# Side-chain requirements at a minibinder interface with an SGNH hydrolase-type esterase

A site that mixes backbone hydrogen-bonding groups with hydrophobic side chains poses a double problem: a binder must satisfy the polar groups it buries while fitting the nonpolar surface around them. Here, an 83-residue minibinder was edited against such a site on an SGNH hydrolase-type esterase domain-containing protein. All structures and outcomes came from computation, and no affinity was measured.

Target sequence: MWKNLQEEFPNFTFINTGFGGSQASDLLQHLDALVLRFHPSAVFIYEGDNDVNAGKTPQVILHDLKQILDRIRMKSPQIPVYFIGAKPSPSRWGLKTEYERFNQELQQFATNQPNAHYIDVWNPMLDQDGQPRPELFLTDLLHMKPAGYEIWKKQIQKPLNSLQKSN

Starting binder: RRPRKYPNDTPEQRAARRRENERLKQIALDKQLELLDELAGLPLKNPVIIVAPQPVDIDDLESFEPITEEIEETLRELIRRAR

The two are predicted to dock like this:
Amino acid sequence: MWKNLQEEFPNFTFINTGFGGSQASDLLQHLDALVLRFHPSAVFIYEGDNDVNAGKTPQVILHDLKQILDRIRMKSPQIPVYFIGAKPSPSRWGLKTEYERFNQELQQFATNQPNAHYIDVWNPMLDQDGQPRPELFLTDLLHMKPAGYEIWKKQIQKPLNSLQKSN
Amino acid sequence: RRPRKYPNDTPEQRAARRRENERLKQIALDKQLELLDELAGLPLKNPVIIVAPQPVDIDDLESFEPITEEIEETLRELIRRAR
């Protein structure tokens, strides 16, 4: 999945530091080890999916994400930070309203922060009727097939093209 | 709201499952940090960090091991390339 992105952008080293079951508070607790020590040129953050499923409100999640962003800014004041919205997992569709609310508030949060950006994966992963596309997911209807990751790659390529030009 | 995978769990059984989820999450993190510690000692060109965790919850504890192994394989490949 990320190999194709690495080949397209050979001047960057992409490191996935996410771990299974991570919530925003886990990233905050381990931010030095997972992010800051690498002195990144950019950071893409997908947190909140597990948090919403665990019953956390957007306010709780964004409190953690704000602290994460503040810590990144203390070390690297000018790098871009990209917040990836939650994906529409068919197995979690009973929480559709909660995920839509989280994505809406995450977008507003990112837009109101300097050099922070929102990446939408929710809408491109829906069908014409606004339903999840099960063909993008494994049989558990939670983890993505390569086709789902191709949608994510397309959304991430746009900001990476911009980042490459600014250098 | 969403149906529970274990609808007959007592509050104590649900609490025990939450504790097991936290234990497995910590194990996954420790394994990943071991590899990230090695990677942090290598020369890396313009690092871009992607924090993209796989979903896991108390209703899907069996998915911890395969997800952790997939992430570890990816990091080991990156370490080999960076050496």

The binder's strand paired with target segments around T13 and F44. Its first helix lay across target F19 and F38, and a loop ran past target H143 into its second helix. Each mutant was compared with the baseline, the best design up to that point.

## The first helix and the paired strand

The first mutant combined Q32H and I50V. Binder Q32, in the first helix, had touched target F19 and hydrogen-bonded to the backbone of T17 and G18, while strand residue I50 had packed against target W2, F14 and F44. The mutant was predicted to stick far worse than the baseline. It could not be placed reliably on the target, so neither edit could be singled out.

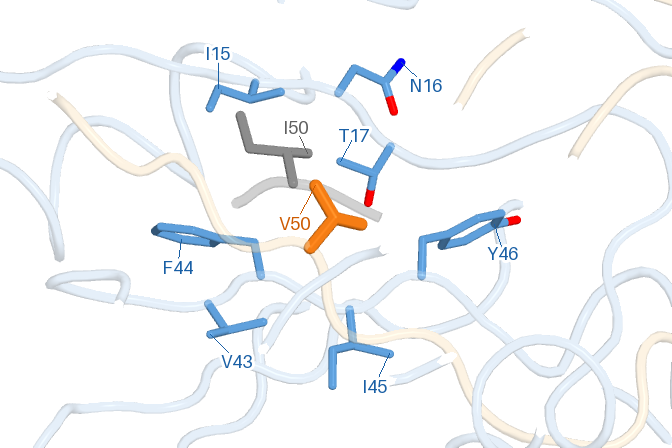
I50V laid onto the earlier design's pose near target I15 and F44, with the old side chain gray, the new one orange and target residues blue. Only one of the repeated predictions is pictured each time, with dashes for its possible hydrogen bonds; the text follows the consensus of the predictions, so the two can differ.

L36P replaced a first-helix leucine that rested on target T17 and F38. The edit was predicted to leave a far poorer binder. The proline made no lasting contact, and the pose shifted. Lacking an amide hydrogen, it probably disturbed the helix as well as removing the leucine's packing.

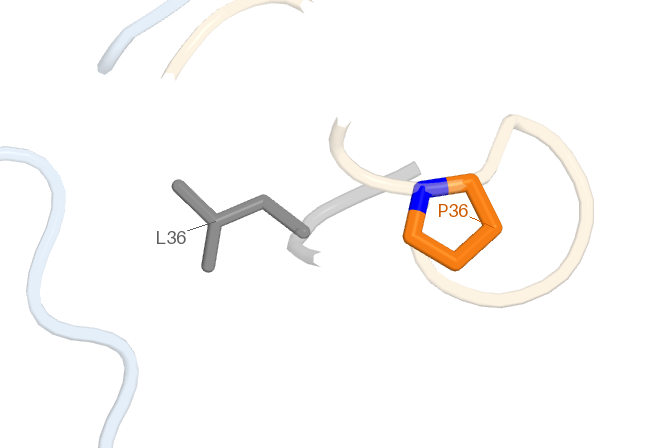
L36P, with the old binder laid onto the new pose and no target residue close enough to draw.

V51L lengthened a strand residue that touched target L27 and paired with the backbone of F44 and Y46. The change did not appreciably alter computed affinity. Leucine kept these contacts and also reached target T17, G18 and L34, but binder A52 lost its hydrogen bond to target N16. Gains and losses may have cancelled.

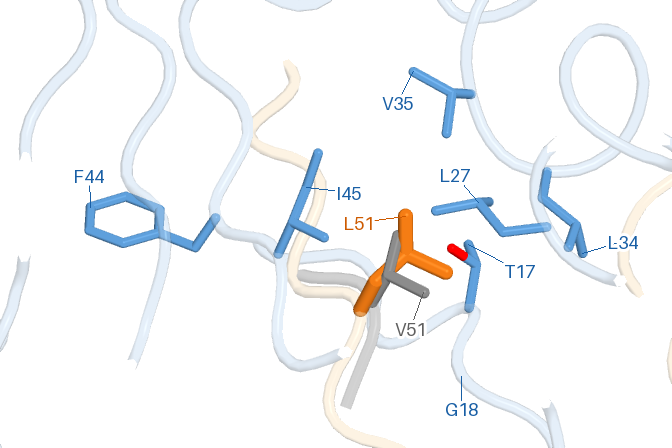
V51L among target T17, G18, L27 and L34.

I49F altered a strand residue surrounded by target I15, T17, V35, F38, P40 and V43. Compared with the baseline, the mutant showed a loss of predicted affinity. The ring retained backbone pairing and most neighbours but lost target V43, and hydrogen bonds from the binder's following loop disappeared. The pocket probably accommodated a rigid, bulky ring poorly.

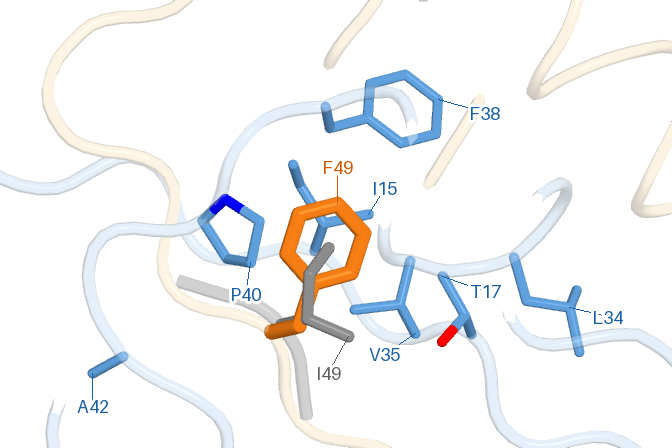
I49F among target I15, V35, F38 and P40.

## The helix face and the loops flanking the strand

L33F came with K45V. Binder L33 had only grazed target A33, L34 and R37, whereas loop residue K45 had lain against target N11 and bonded through its backbone to T13. Carrying both edits, the binder was expected to attach far less firmly. No dependable pose emerged, leaving the cause unresolved.

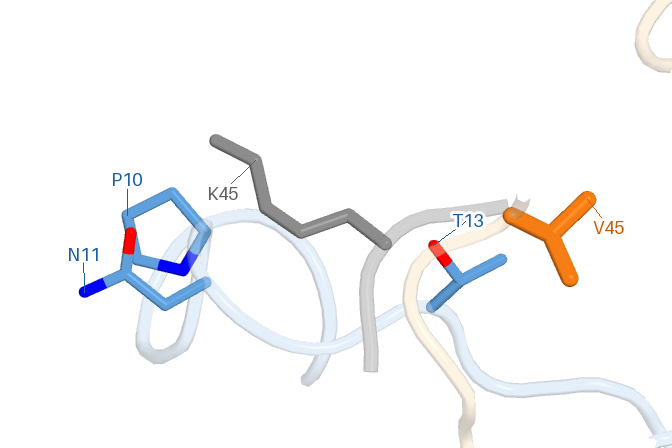
K45V laid onto the earlier design's pose, beside target P10, N11 and T13.

L36F and L44M changed helix and loop leucines that both touched target F38, with the former also meeting T17. Introducing them gave much looser modelled binding. Binder F36 exchanged target F38 for L34, and binder M44 spread onto target T13 and I15. Farther away, binder Q54 and P55 stopped packing against target H143. The ring may have wedged the helix out of place, although its effect was not isolated.

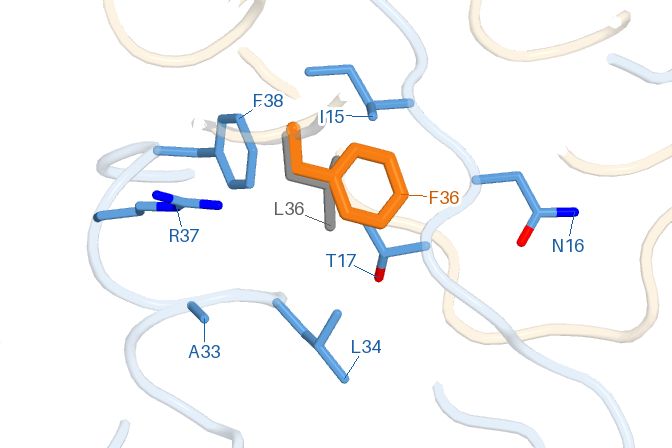
L36F near target T17, L34 and F38.

R1E reversed the charge of a terminal side chain that brushed target G94 and L95, while L44F enlarged the loop leucine on target F38. This mutant was predicted to stick about as well as the baseline. Binder E1 remained peripheral, and the new phenylalanine moved onto target T13 and I15. Packing there may have substituted for the lost contact.

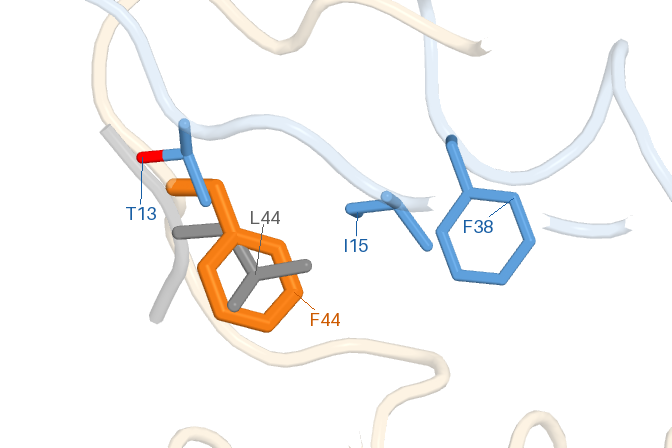
L44F beside target T13, I15 and F38.

I67V shortened a second-helix residue lying against target H143. The edit was predicted to leave the binder essentially unchanged. Valine made no persistent contact, and binder D57 lost its salt bridge to target R92, suggesting that neither interaction was essential.

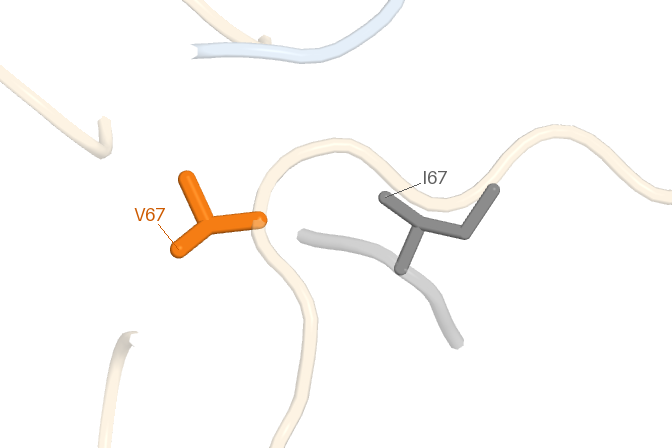
I67V, with the old binder laid onto the new pose and no target residue within drawing distance.

L36M and V51A changed the helix residue on target T17 and F38 and the strand residue on target L27. Together they scarcely altered computed affinity. Methionine kept the leucine's partners and added target I15, while alanine preserved the L27 contact and backbone pairing. A flexible hydrophobic chain apparently sufficed at binder position 36, and position 51 seemed permissive in size.

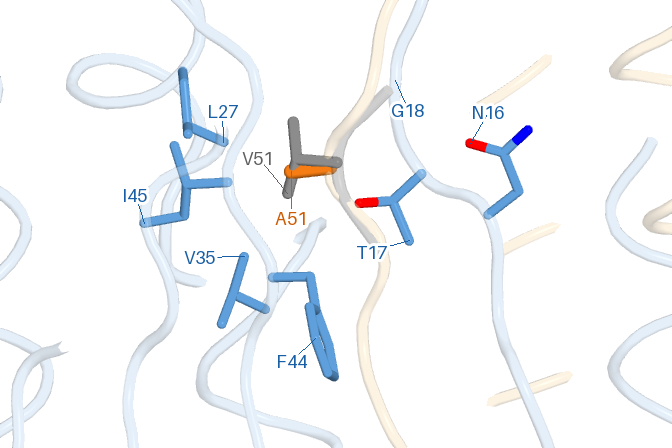
V51A near target L27, V35 and F44.

L29S and P55L replaced a helix leucine on target F19 and H30 and a loop proline on target L142 and H143. Relative to the baseline, the mutant lost predicted affinity. The pose shifted, serine held no stable contact, and binder L55 lay against target M1, W2 and Y149 instead. Either lost hydrophobic cover or a less constrained loop could have been responsible.

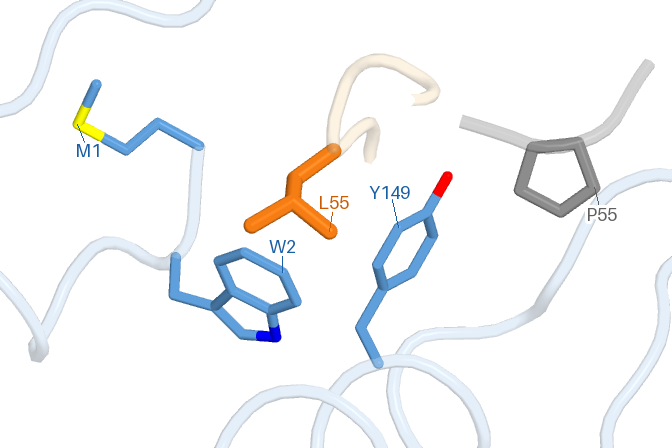
P55L near target M1, W2 and Y149, with the old binder laid onto the new pose.

Q32R and L36Y altered successive helix turns, where glutamine had bonded to the backbone of target T17 and G18 and leucine had touched T17 and F38. With these edits, the binder was expected to attach less firmly. Arginine kept the bond to target G18 but not T17, and tyrosine bonded to the backbone of target N16. That new bond perhaps failed to repay the cost of fitting larger polar groups here.

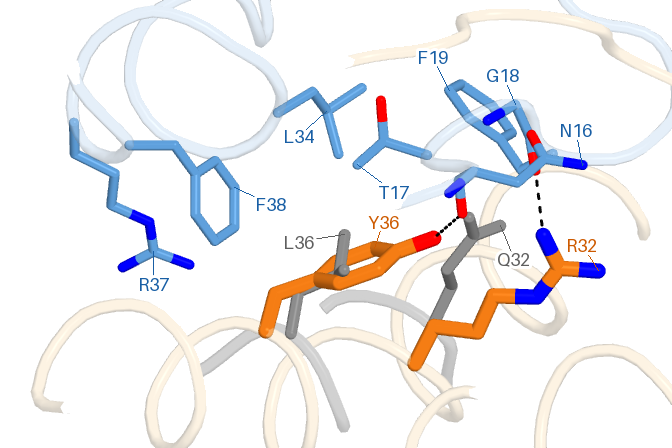
Q32R and L36Y beside target N16, T17, G18, F19 and F38.

L44G and I67L changed the loop residue on target F38 and the second-helix residue on target H143. Their introduction produced far looser predicted binding. No trustworthy pose was obtained. Glycine may have removed a hydrophobic anchor and slackened the loop, but a contribution from I67L could not be excluded.

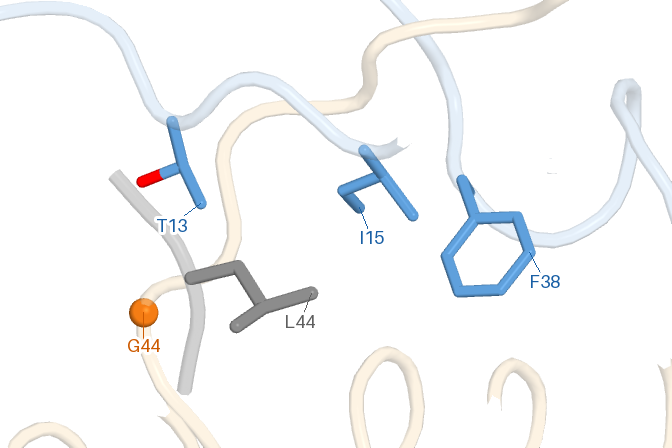
L44G laid onto the earlier design's pose, near target T13, I15 and F38.

K45S shortened the loop lysine against target N11, and E77T changed a second-helix residue with no regular target partner. The mutant was predicted to stick far worse than the baseline. Serine retained the backbone bonds to target T13 but lost N11, while threonine stayed out of contact. Both mutants lacking binder K45 thus fared badly, suggesting a role for its long side chain, although each carried another edit.

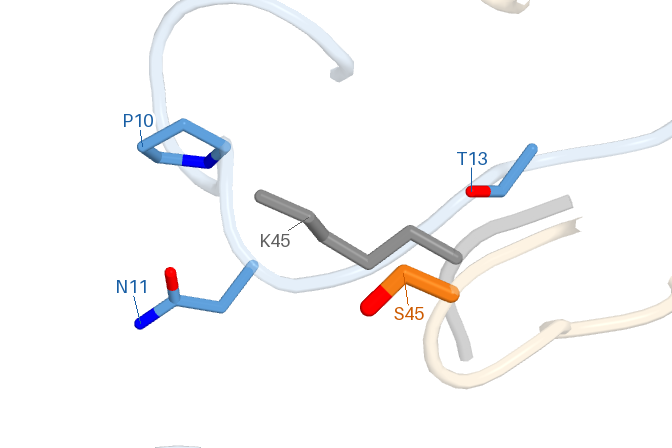
K45S beside target P10, N11 and T13.

## The strand, its surroundings and the amino terminus

I49Q put a polar amide at the strand position enclosed by target I15, V35, F38 and their neighbours. The edit was predicted to leave binding about where it was. Glutamine preserved the pairing and much of the packing, and hydrogen-bonded to the backbone of target L34. Like phenylalanine it lost target V43, so that loss alone did not explain the I49F result. Flexibility and a partner for the amide probably made glutamine acceptable.

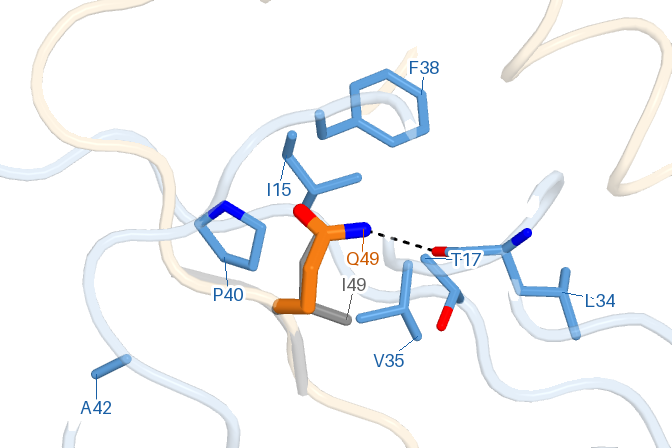
I49Q among target I15, L34, V35 and F38.

R2I replaced an amino-terminal arginine that leaned on target L95, and N21H changed a first-helix residue without a consistent contact. The pair increased the binder's computed affinity, and this mutant became the baseline. Binder I2 had no settled partner and H21 only skimmed target G21, so the contacts did not explain the gain. Both edits were carried forward.

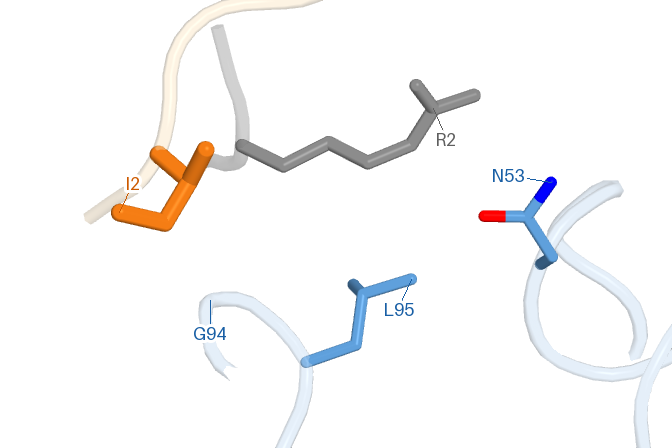
R2I near target N53, G94 and L95.

On this background, P47A and I50K altered the strand, where proline had paired with target S41 and isoleucine had packed among target W2, F14 and F44. Against the new baseline, the mutant showed a loss of predicted affinity. Backbone pairing survived at both positions, but lysine kept only W2 among those aromatic partners. Placing a charge in this hydrophobic cluster was the likelier cause, though it was not tested alone.

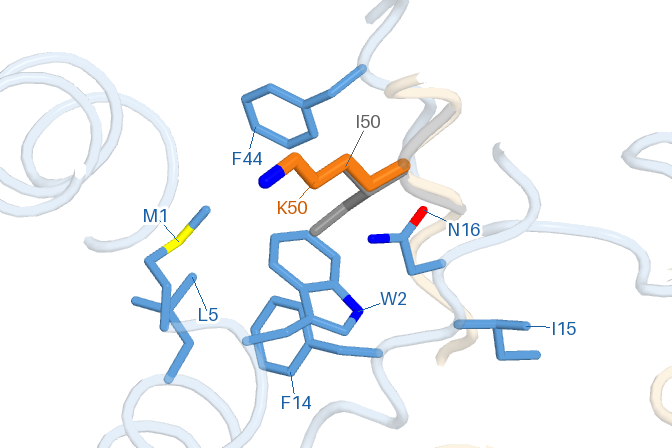
I50K among target W2, F14 and F44.

Q32L replaced the helix glutamine that, in this baseline, touched target T17 and hydrogen-bonded to the backbone of N16, T17 and G18. Carrying it, the binder was expected to attach more firmly, and the edit joined the baseline. Leucine gave up those bonds and packed against target T17, F19 and L34, while binder L39 gained contact with target I15 and F38. It probably extended the helix's hydrophobic face at little desolvation cost, which the more polar histidine and arginine of the earlier double mutants were less suited to do.

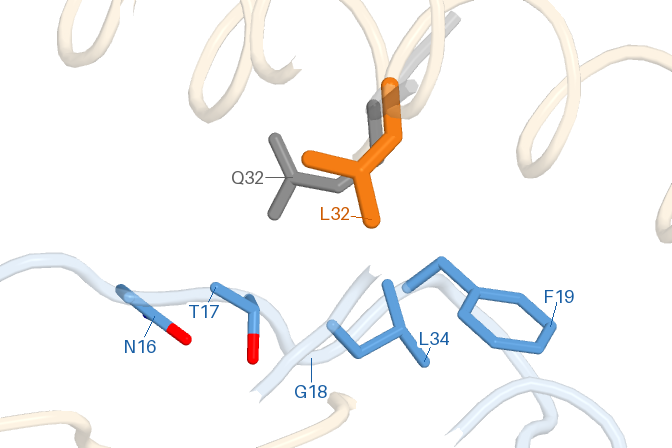
Q32L beside target T17, F19 and L34.

P53A removed a proline just beyond the strand that had rested on target G18, S22 and E47. Introducing it left modelled binding roughly steady, and the edit was not kept. Alanine instead packed against target Y46 and paired with its backbone. The freed amide may have compensated for the lost ring contacts.

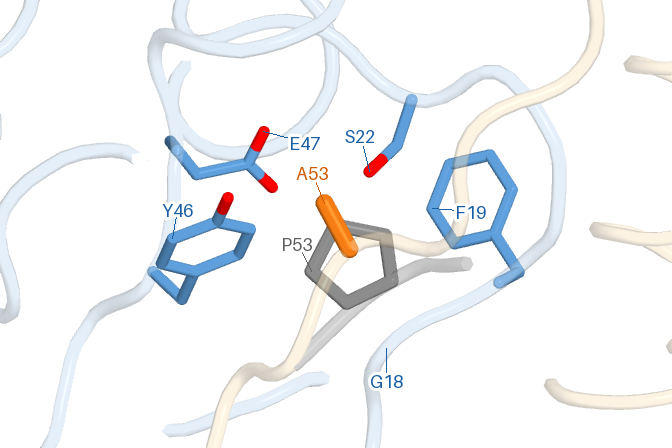
P53A near target G18, S22, Y46 and E47.

## The interface as a whole

The best design carried R2I, N21H and Q32L, and was predicted to bind far better than the starting binder. Its interface was modelled with confidence. In that model binder I2 lay against target S91 and L141, contacts not seen when the edit first appeared.

Final binder: RIPRKYPNDTPEQRAARRREHERLKQIALDKLLELLDELAGLPLKNPVIIVAPQPVDIDDLESFEPITEEIEETLRELIRRAR

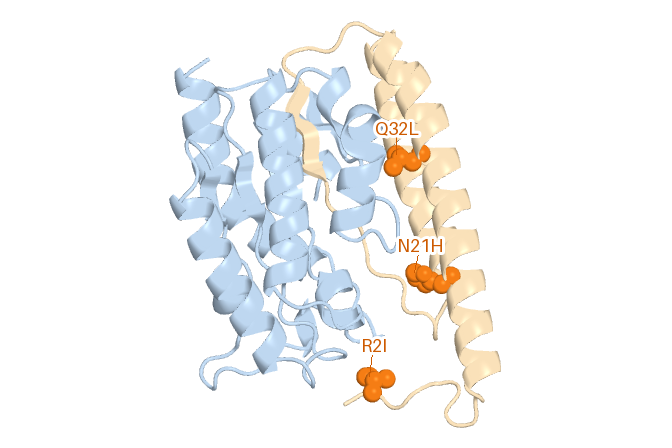
The whole final complex, with the target pale blue, the binder pale orange and the side chains changed by R2I, N21H and Q32L as orange spheres.

The predictions favored a binder whose strand, at positions 47 to 51, paired with the target backbone and presented aliphatic side chains to either side. Isoleucine at position 50 suited the target's aromatic cluster. Position 49 accepted isoleucine or glutamine, and position 51 accepted valine, leucine or, alongside L36M, alanine. On the first helix, the clearest preference was for leucine at position 32, with leucine or methionine at 36. Paired edits gave more tentative support for keeping binder L29, K45 and P55 and a large hydrophobic residue at 44, while I2 and H21 were supported only as a pair.

The predictions disfavored proline at binder position 36 and phenylalanine at 49. Less certainly, because other edits accompanied them, they also argued against aromatic rings at 36, glycine at 44, and valine or lysine at 50. Overall, they favored intact backbone pairing flanked by closely fitting nonpolar side chains over added bulk or buried charge.